Nanobody design against a RelE/ParE family toxin

The target was a type II toxin-antitoxin system RelE/ParE family toxin from Gammaproteobacteria.

Target sequence: MANYPLRFQSRAEKDLAGLPRKDQIHIIKGITALQNNLFGDIKKLKSTHPEYRLRVGDYRILFEIVDSIIIIHRVGHRREIYR

Starting nanobody, numbered sequentially along the chain: QVQLVESGGGLVQAGGSLRLSCAASGYTSDILLMGWFRQAPGKEREGVAAMFSTVSLALYADSVKGRFTISRDKGKNTVYLQMDSLKPEDTATYYCAAERLNSGEFGYDQWGQGTQVTVSS

Structure prediction before any mutation:
């Protein structure tokens, strides 16, 4: 079973800190599950960086994978994350 | 299995400080969140502070914001609760708790035995 290390960029931590506690927990559970063989509702975005998106309810998590490390860039509501 | 061991409780005068520690041992790889609850006699258990294992993000009850600080050792499964400006109403048994990713339920599924904090006026 593949287990990917996680890193959070400072902006992603700030994004999370601004969310309600229940949503923070839900999102972080989804991100943690990603470490297990890339489990989750993932989409590769065309012509974007970072190129991957994880869906957790109404939230979207933007990430990349570099040398088998998951790097979390942004967390936000689906309407606000793609600005 | 995960074992949680609290330490650092005691008797302190109002306005004083205490530092609680909680060390997690055993199968710790799937710990999502570690934190502290407290229960005073005749009251319901309440959440005090918690910290995620995978991101530097802390959660606090409103009653302790600005007075209590949760932290953890870099690369270790030990969390600390620095309690400053203590008040008699902080008197309680303080429990360390952990939520694992694969518990099958939402909420904390591992608990310590508790440590007593008594704040005298």
């Amino acid at each position: 079973m593949a287990n990917y290390p996680l890193r959070f960029q400072s902006r992603a931590e700030k994004d999370l800190a601004g969310l309600p506690r229940k949503d923070q927990i839900h999102i972080i559970k989804g991100i943690t599950a990603l470490q297990n063989n890339l489990f989750g509702d993932i989409k590769k975005l065309k012509s974007t960086h970072p190129e991957y998106r994880l869906r957790v309810g109404d939230y979207r998590i933007l990430f990349e994978i570099v040398d088998s490390i998951i790097i979390i860039h942004r967390v936000g509501h689906r309407r606000e994350i793609y600005r | 299995q995960v074992q949680l061991v609290e330490s650092g409780g005691g008797l302190v005068q109002a306005g004083g400080s205490l530092r609680l520690s909680c060390a997690a041992s055993g199968y710790t790889s799937d710990i999502l969140l570690m934190g502290w609850f407290r229960q005073a006699p005749g009251k319901e258990r309440e959440g005090v502070a918690a910290m995620f294992s995978t991101v530097s993000l802390a959660l606090y009850a409103d009653s302790v914001k600005g007075r209590f600080t949760i932290s953890r050792d870099k690369g270790k499964n030990t969390v600390y609760l620095q309690m400053d400006s203590l008040k008699p109403e902080d008197t309680a048994t303080y429990y360390c708790a952990a939520e694992r990713l694969n518990s099958g339920e939402f909420g904390y599924d591992q608990w310590g035995q508790g440590t007593q904090v008594t704040v005298s006026s």

All structures and binding effects described here were computed, not measured in a laboratory.

Step 1 put proline in place of Leu57 and tyrosine in place of Leu59 in the binder's CDR2. The starting design had no reliable pose, so neither leucine had known contacts. Predicted binding went down. The variant also lacked a reliable pose, leaving the drop unexplained.

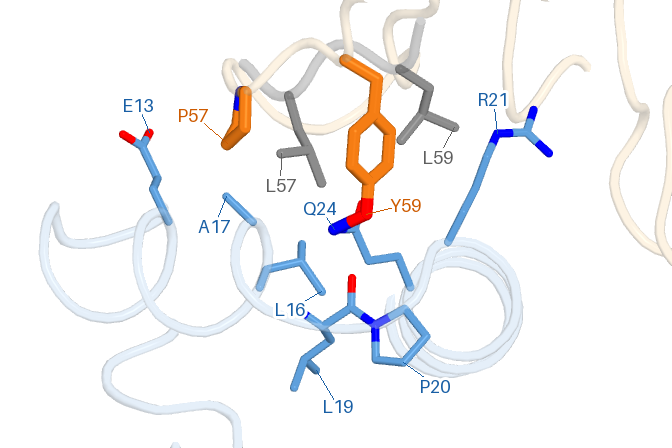
Binder Pro57 and Tyr59 near target Leu16, Ala17, Arg21 and Gln24, with old side chains gray, new ones orange and target residues blue. Each close-up shows one of several predicted models, with close polar atoms joined by dashes; the text follows the consensus of the predictions, so the two can differ.

Step 2 tried tryptophan in place of both Val55 and Phe106 of the starting binder, whose contacts were likewise unknown. The pair rendered the binder less potent in the prediction, with no dependable pose to show why.

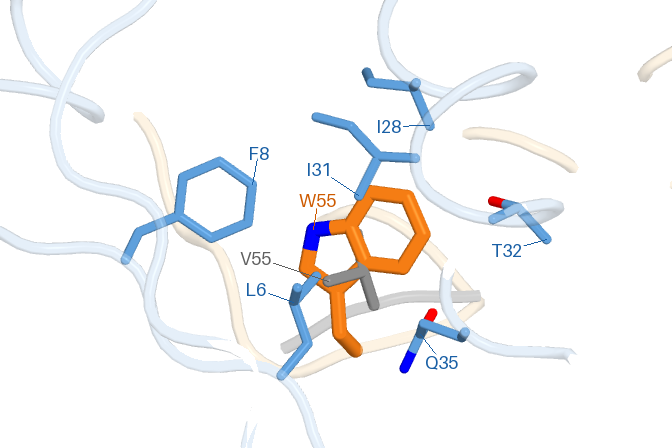
Tryptophan in place of binder Val55 near target Phe8, Ile28 and Ile31, with the old binder laid onto the new pose.

Step 3 put isoleucine in place of the binder's Leu32, a CDR1 residue with no assigned contacts. This was predicted to leave it binding about as tightly. The pose remained uncertain, and the starting design stayed the incumbent.

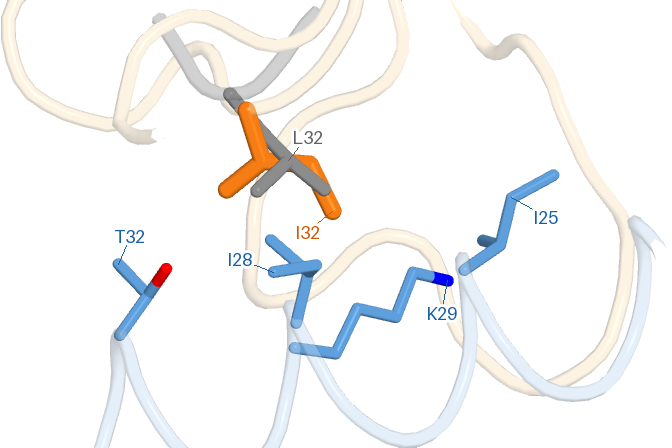
Isoleucine in place of binder Leu32, near target Ile28, Lys29 and Thr32.

Step 4 put isoleucine in place of Thr54 and tyrosine in place of Leu59, again with no known contacts for either binder residue. Predicted binding went up, and this became the incumbent. A pose emerged in which Ile54 nestled against target Leu6, Phe8, Ile28 and Ile31, while Tyr59 lay against target Arg21 and Gln24 and hydrogen-bonded to the latter. A nonpolar side chain plausibly suited that hydrophobic patch better than threonine, though the replacements shared the credit.

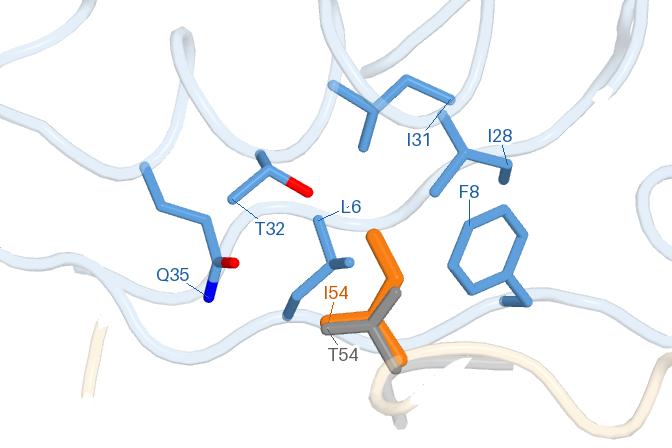
Isoleucine in place of binder Thr54, near target Leu6, Phe8, Ile28 and Ile31.

Step 5 tried leucine in place of binder Phe52, which touched target Gln24, Ile25 and Ile28, and histidine in place of binder Leu101, which touched target Lys29, Thr32 and Ala33. These rendered the binder less potent in the model. The pose became unreliable, perhaps because a broad ring and a nonpolar contact were lost together.

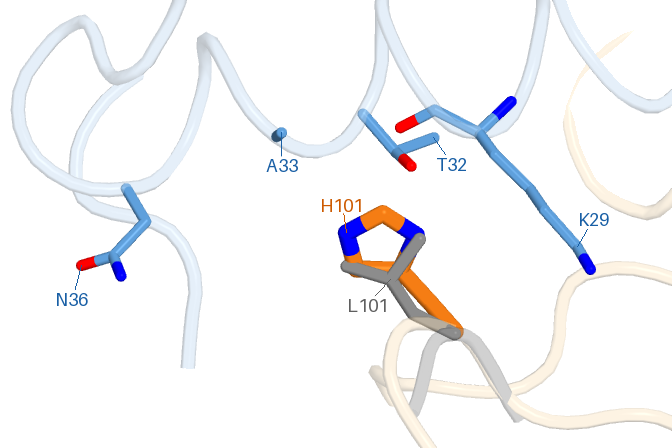
Histidine in place of binder Leu101, near target Lys29, Thr32 and Ala33.

Step 6 put asparagine in place of binder Tyr59, the partner of target Arg21 and Gln24, and glutamate in place of binder Leu101, beside target Lys29, Thr32 and Ala33. The binder was predicted to bind less tightly. Asn59 only grazed its partners, and Glu101 only grazed target Lys29 and Thr32. Binder Ile54 also lost target Ile31, and binder Val55 lost target Ile28, suggesting a general loosening.

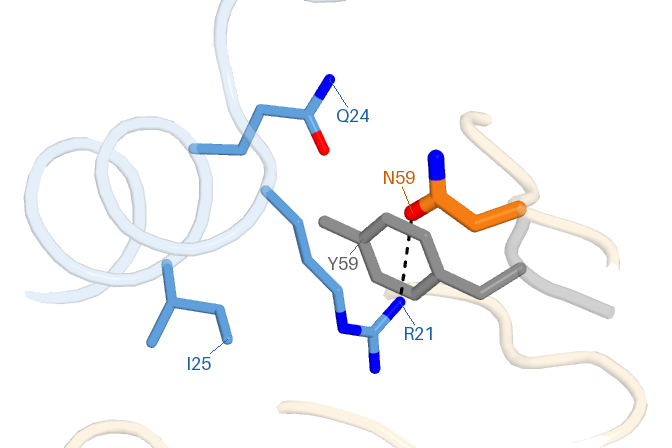
Asparagine in place of binder Tyr59, near target Arg21 and Gln24.

Step 7 gave the binder leucine in place of Phe52, alanine in place of Ile54, histidine in place of Ser56 and tyrosine in place of Leu101. Ser56 had no lasting contact, while the others covered the target's hydrophobic patch and the helix from Gln24 to Ala33. Predicted binding went down sharply, and no reliable pose remained. Stripping nonpolar surface from positions 52 and 54 was a plausible cause, though not an isolated one.

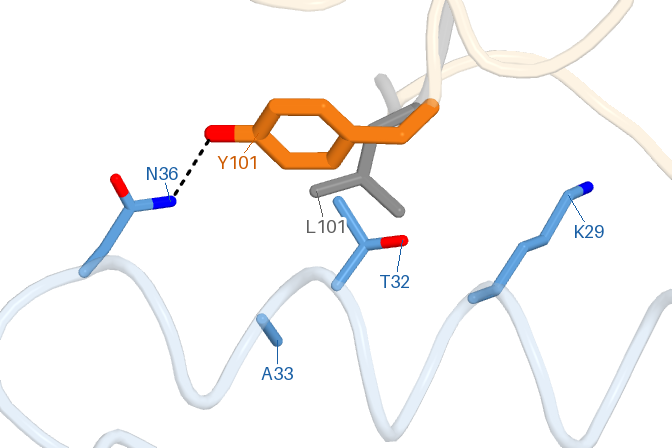
Tyrosine in place of binder Leu101, near target Lys29, Thr32 and Ala33.

Step 8 tried tryptophan in place of binder Ile54, on the hydrophobic patch, and tyrosine in place of binder Val55, which touched target Phe8, Glu13 and Ile28. The pair rendered the binder far less potent in the prediction. The pose was lost, possibly because neighboring large rings could not fit where compact side chains had.

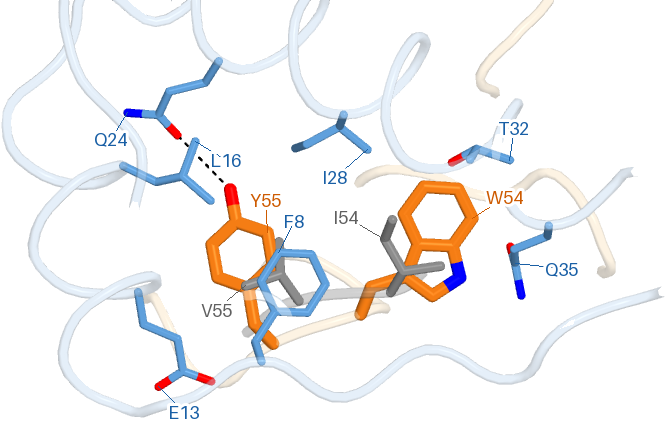
Binder Trp54 and Tyr55 in place of isoleucine and valine, near target Phe8, Glu13 and Ile28.

Step 9 gave the binder methionine in place of Phe52, isoleucine in place of Val55, arginine in place of Leu57 and isoleucine in place of Leu101. Leu57 had rested on target Leu16 and Ala17, and the others had the contacts already described. The binder was expected to bind much less tightly. No trustworthy pose survived. A charge on a nonpolar contact may have hurt, but so may any of the other replacements.

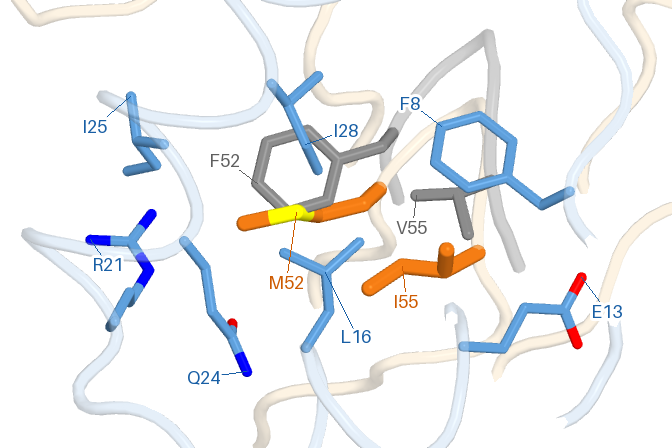
Binder Met52 and Ile55 in place of phenylalanine and valine, near target Phe8, Gln24, Ile25 and Ile28.

Step 10 returned to isoleucine in place of binder Leu32, which now touched target Ile28 and Lys29. Predicted binding went up, giving a new incumbent. Ile32 met target Lys29 and Thr32, and binder Glu99 gained contact with that lysine, although binder Val55 lost target Ile28. The replacement had been neutral in step 3, so its shape apparently mattered only once the binder had a settled pose.

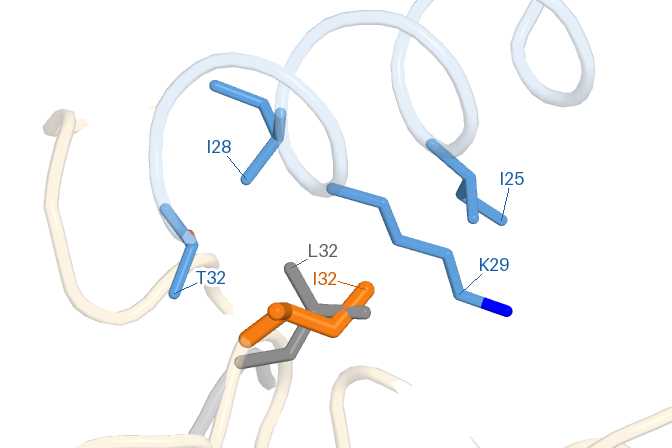
Isoleucine in place of binder Leu32, beside target Ile28, Lys29 and Thr32.

Step 11 put tyrosine in place of binder Leu33, which only brushed target Arg21 and Ile25. This rendered the binder less potent in the model. Tyr33 made fuller contact with target Ile25, so the contacts did not explain the loss.

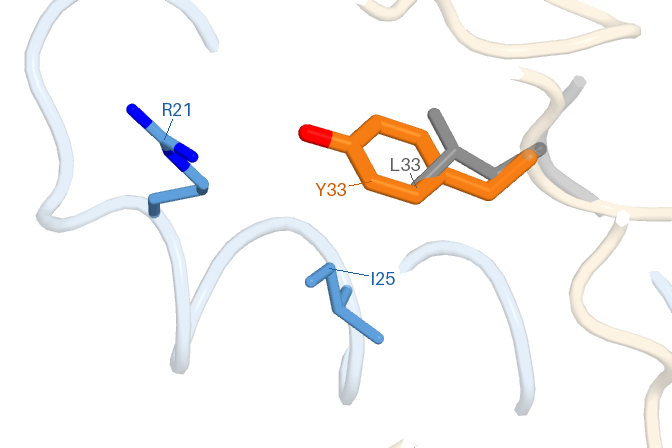
Tyrosine in place of binder Leu33, near target Arg21 and Ile25.

Step 12 tried aspartate in place of binder Tyr59, which lay against target Arg21 and hydrogen-bonded to Gln24. The binder was predicted to bind about as tightly, and the incumbent stayed. Asp59 formed a salt bridge with the arginine, which seemed to offset the lost hydrogen bond.

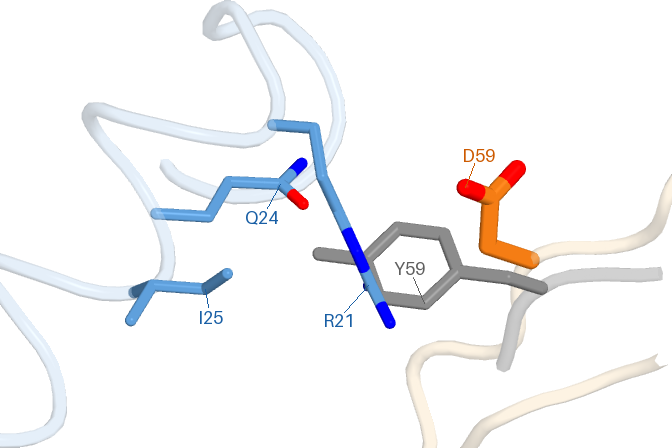
Aspartate in place of binder Tyr59, near target Arg21 and Gln24.

Step 13 put phenylalanine in place of binder Ile32, next to target Lys29 and Thr32, and leucine in place of binder Tyr59, next to target Arg21 and Gln24. Predicted binding went down. Phe32 touched target Ile25, Ile28 and Lys29, and Leu59 touched target Arg21 and Ile25. Binder Ile54, Val55 and the Tyr60 backbone gained contacts, but these apparently did not make up for losing the hydrogen bond to target Gln24 and binder Glu99's contact with target Lys29.

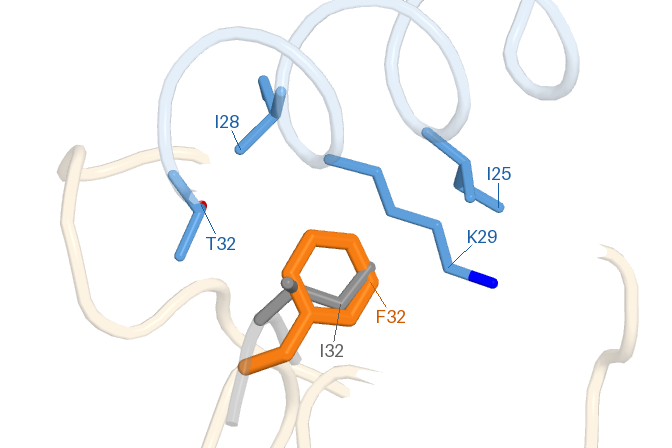
Phenylalanine in place of binder Ile32, near target Ile25, Ile28, Lys29 and Thr32.

Step 14 tried tryptophan in place of binder Tyr59, with its contacts to target Arg21 and Gln24. This rendered the binder neither more nor less potent in the prediction, and was not kept. Trp59 preserved both the arginine contact and the hydrogen bond, which likely mattered more than its added reach to target Ile25.

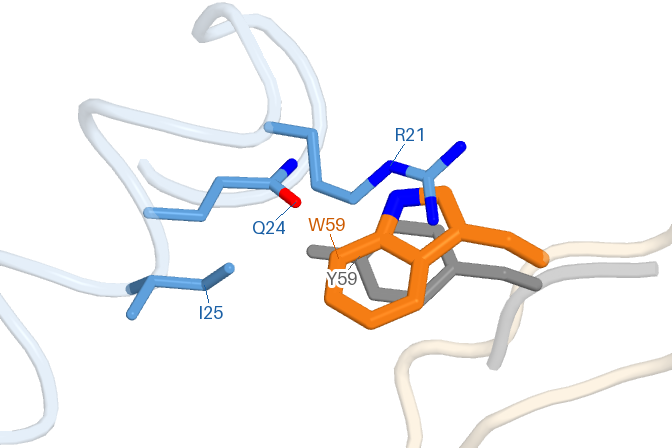
Tryptophan in place of binder Tyr59, near target Arg21, Gln24 and Ile25.

Step 15 put proline in place of binder Ile54, which touched target Leu6, Phe8, Ile28 and Ile31. This was predicted to leave the binder holding the target less tightly. Pro54 reached only Ile28 of these, suggesting that its short ring left most of the patch uncovered.

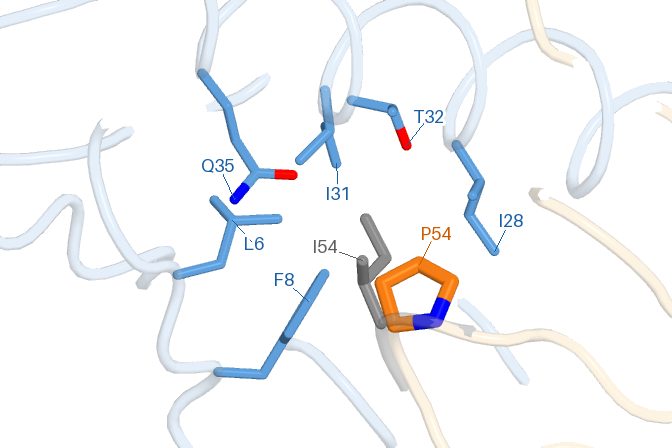
Proline in place of binder Ile54, near target Leu6, Phe8, Ile28 and Ile31.

Step 16 gave the binder tyrosine in place of Phe52, glutamine in place of Glu99, tyrosine in place of Arg100 and phenylalanine in place of Leu101. Phe52 had touched target Gln24, Ile25 and Ile28. At target Lys29, Glu99 had formed a salt bridge, Arg100 a glancing contact and Leu101 a firmer one extending to Ala33. Predicted binding went down steeply. The pose became unreliable, perhaps because so much of CDR3 changed around that lysine.

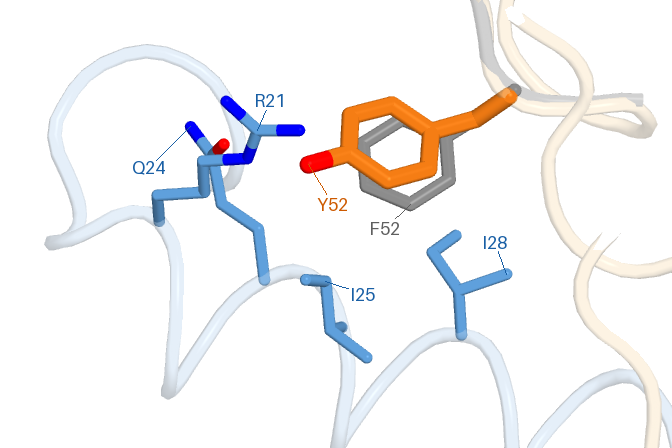
Tyrosine in place of binder Phe52 near target Gln24, Ile25 and Ile28, with the variant laid onto the earlier design's pose.

Step 17 put isoleucine in place of binder Leu57, on target Leu16 and Ala17, and threonine in place of binder Phe106, which had no lasting contact. The pair rendered the binder more potent in the model and entered the incumbent. Ile57 kept the same partners and Thr106 just brushed target Lys22, so the contacts offered little explanation.

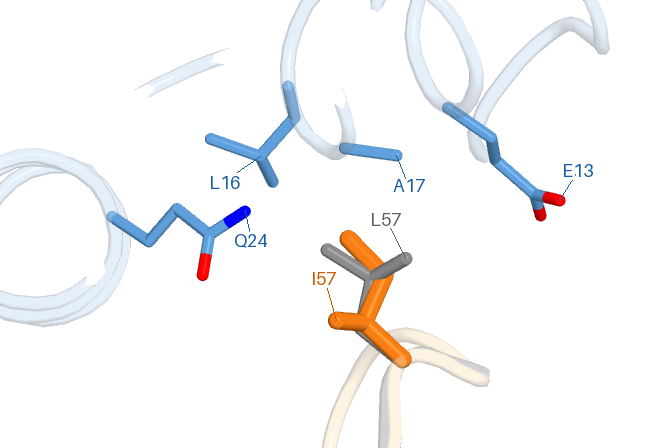
Isoleucine in place of binder Leu57, near target Leu16 and Ala17.

Step 18 tried leucine alone in place of binder Tyr59, which touched target Arg21 and hydrogen-bonded to Gln24. The binder was expected to bind less tightly. Leu59 kept only the arginine contact, and the likely cost was losing the hydrogen bond with no polar interaction in return.

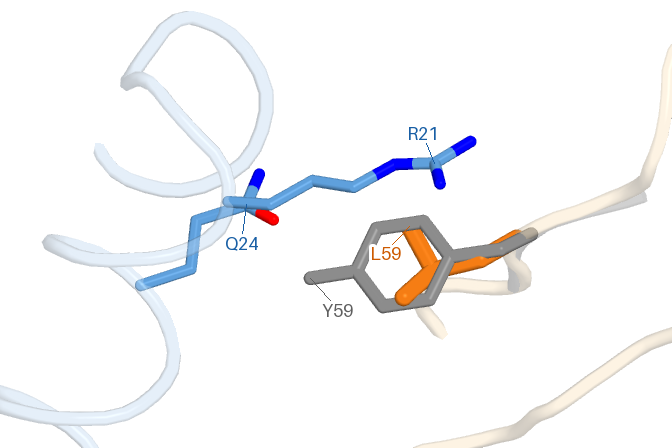
Leucine in place of binder Tyr59, near target Arg21 and Gln24.

Step 19 gave the binder tyrosine in place of Phe52, leucine in place of Tyr59, isoleucine in place of Glu99 and glutamate in place of Gly107. Phe52 had touched target Gln24, Ile25 and Ile28, Tyr59 had engaged target Arg21 and Gln24, Glu99 had paired with target Lys29, and Gly107 had no lasting contact. Predicted binding went up, giving a new incumbent. Tyr52 kept the ring's contacts and took over the hydrogen bond to target Gln24, which may explain why Leu59, touching only target Arg21, was now tolerated. Ile99 traded the salt bridge for contact with target Ile25, and Glu107 made no steady contact. The binder's Ser103 backbone gained a hydrogen bond to target Lys29, and its Thr106 settled against target Lys22 and Ile25. No replacement could be credited alone.

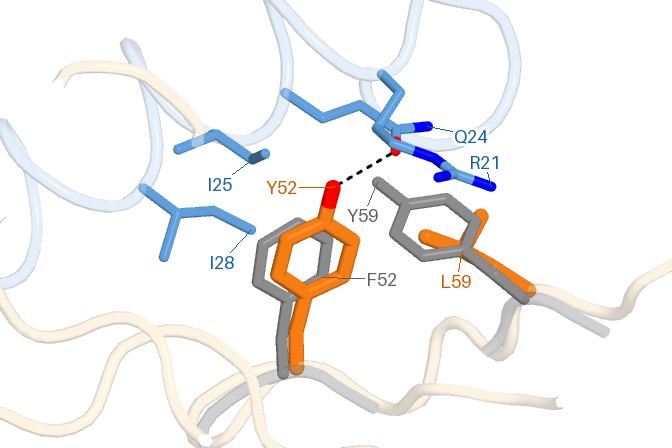
Binder Tyr52 and Leu59 in place of phenylalanine and tyrosine, near target Arg21, Gln24, Ile25 and Ile28.

That design was the best overall, with a confidently modelled interface and far better predicted binding than the start. It carried the replacements from steps 4, 10 and 17, with those of step 19 applied on top.

Final sequence: QVQLVESGGGLVQAGGSLRLSCAASGYTSDIILMGWFRQAPGKEREGVAAMYSIVSIALYADSVKGRFTISRDKGKNTVYLQMDSLKPEDTATYYCAAIRLNSGETEYDQWGQGTQVTVSS

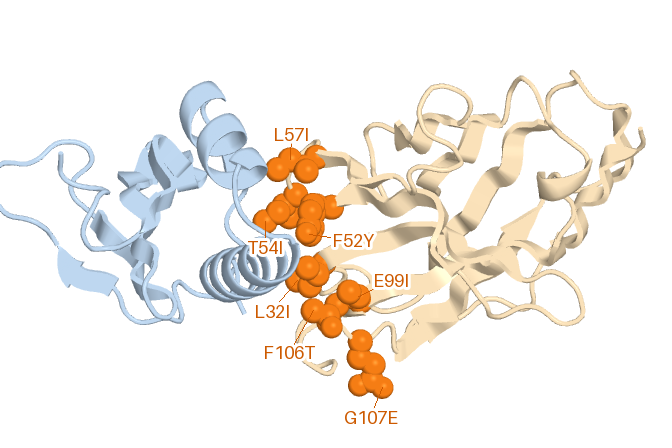
The whole final complex, with the target pale blue, the binder pale orange and side chains that differ from the start as orange spheres.

The predictions favored compact nonpolar side chains on the target's hydrophobic surfaces: binder Ile54 on target Leu6, Phe8, Ile28 and Ile31, binder Val55 on target Phe8 and Glu13, and binder Ile57 on target Leu16 and Ala17. Along the target helix spanning Arg21 to Thr32, they favored isoleucine at binder position 32, leucine at 33 and 101, and an aromatic ring at 52. They also favored a polar partner for target Gln24 or Arg21, supplied from binder position 52 or 59. Target Lys29 could pair with glutamate at binder position 99, but the best design instead held it through the backbone of binder Ser103, Gly104 and Glu105, with binder Ile99 and Thr106 on target Ile25.

The predictions disfavored proline at binder position 54, tyrosine at 33, and leucine at 59 unless another residue hydrogen-bonded to target Gln24. Large rings at 54 and 55, loss of the ring at 52, and every replacement of binder Leu101 also fared poorly, although these were only tried in combination.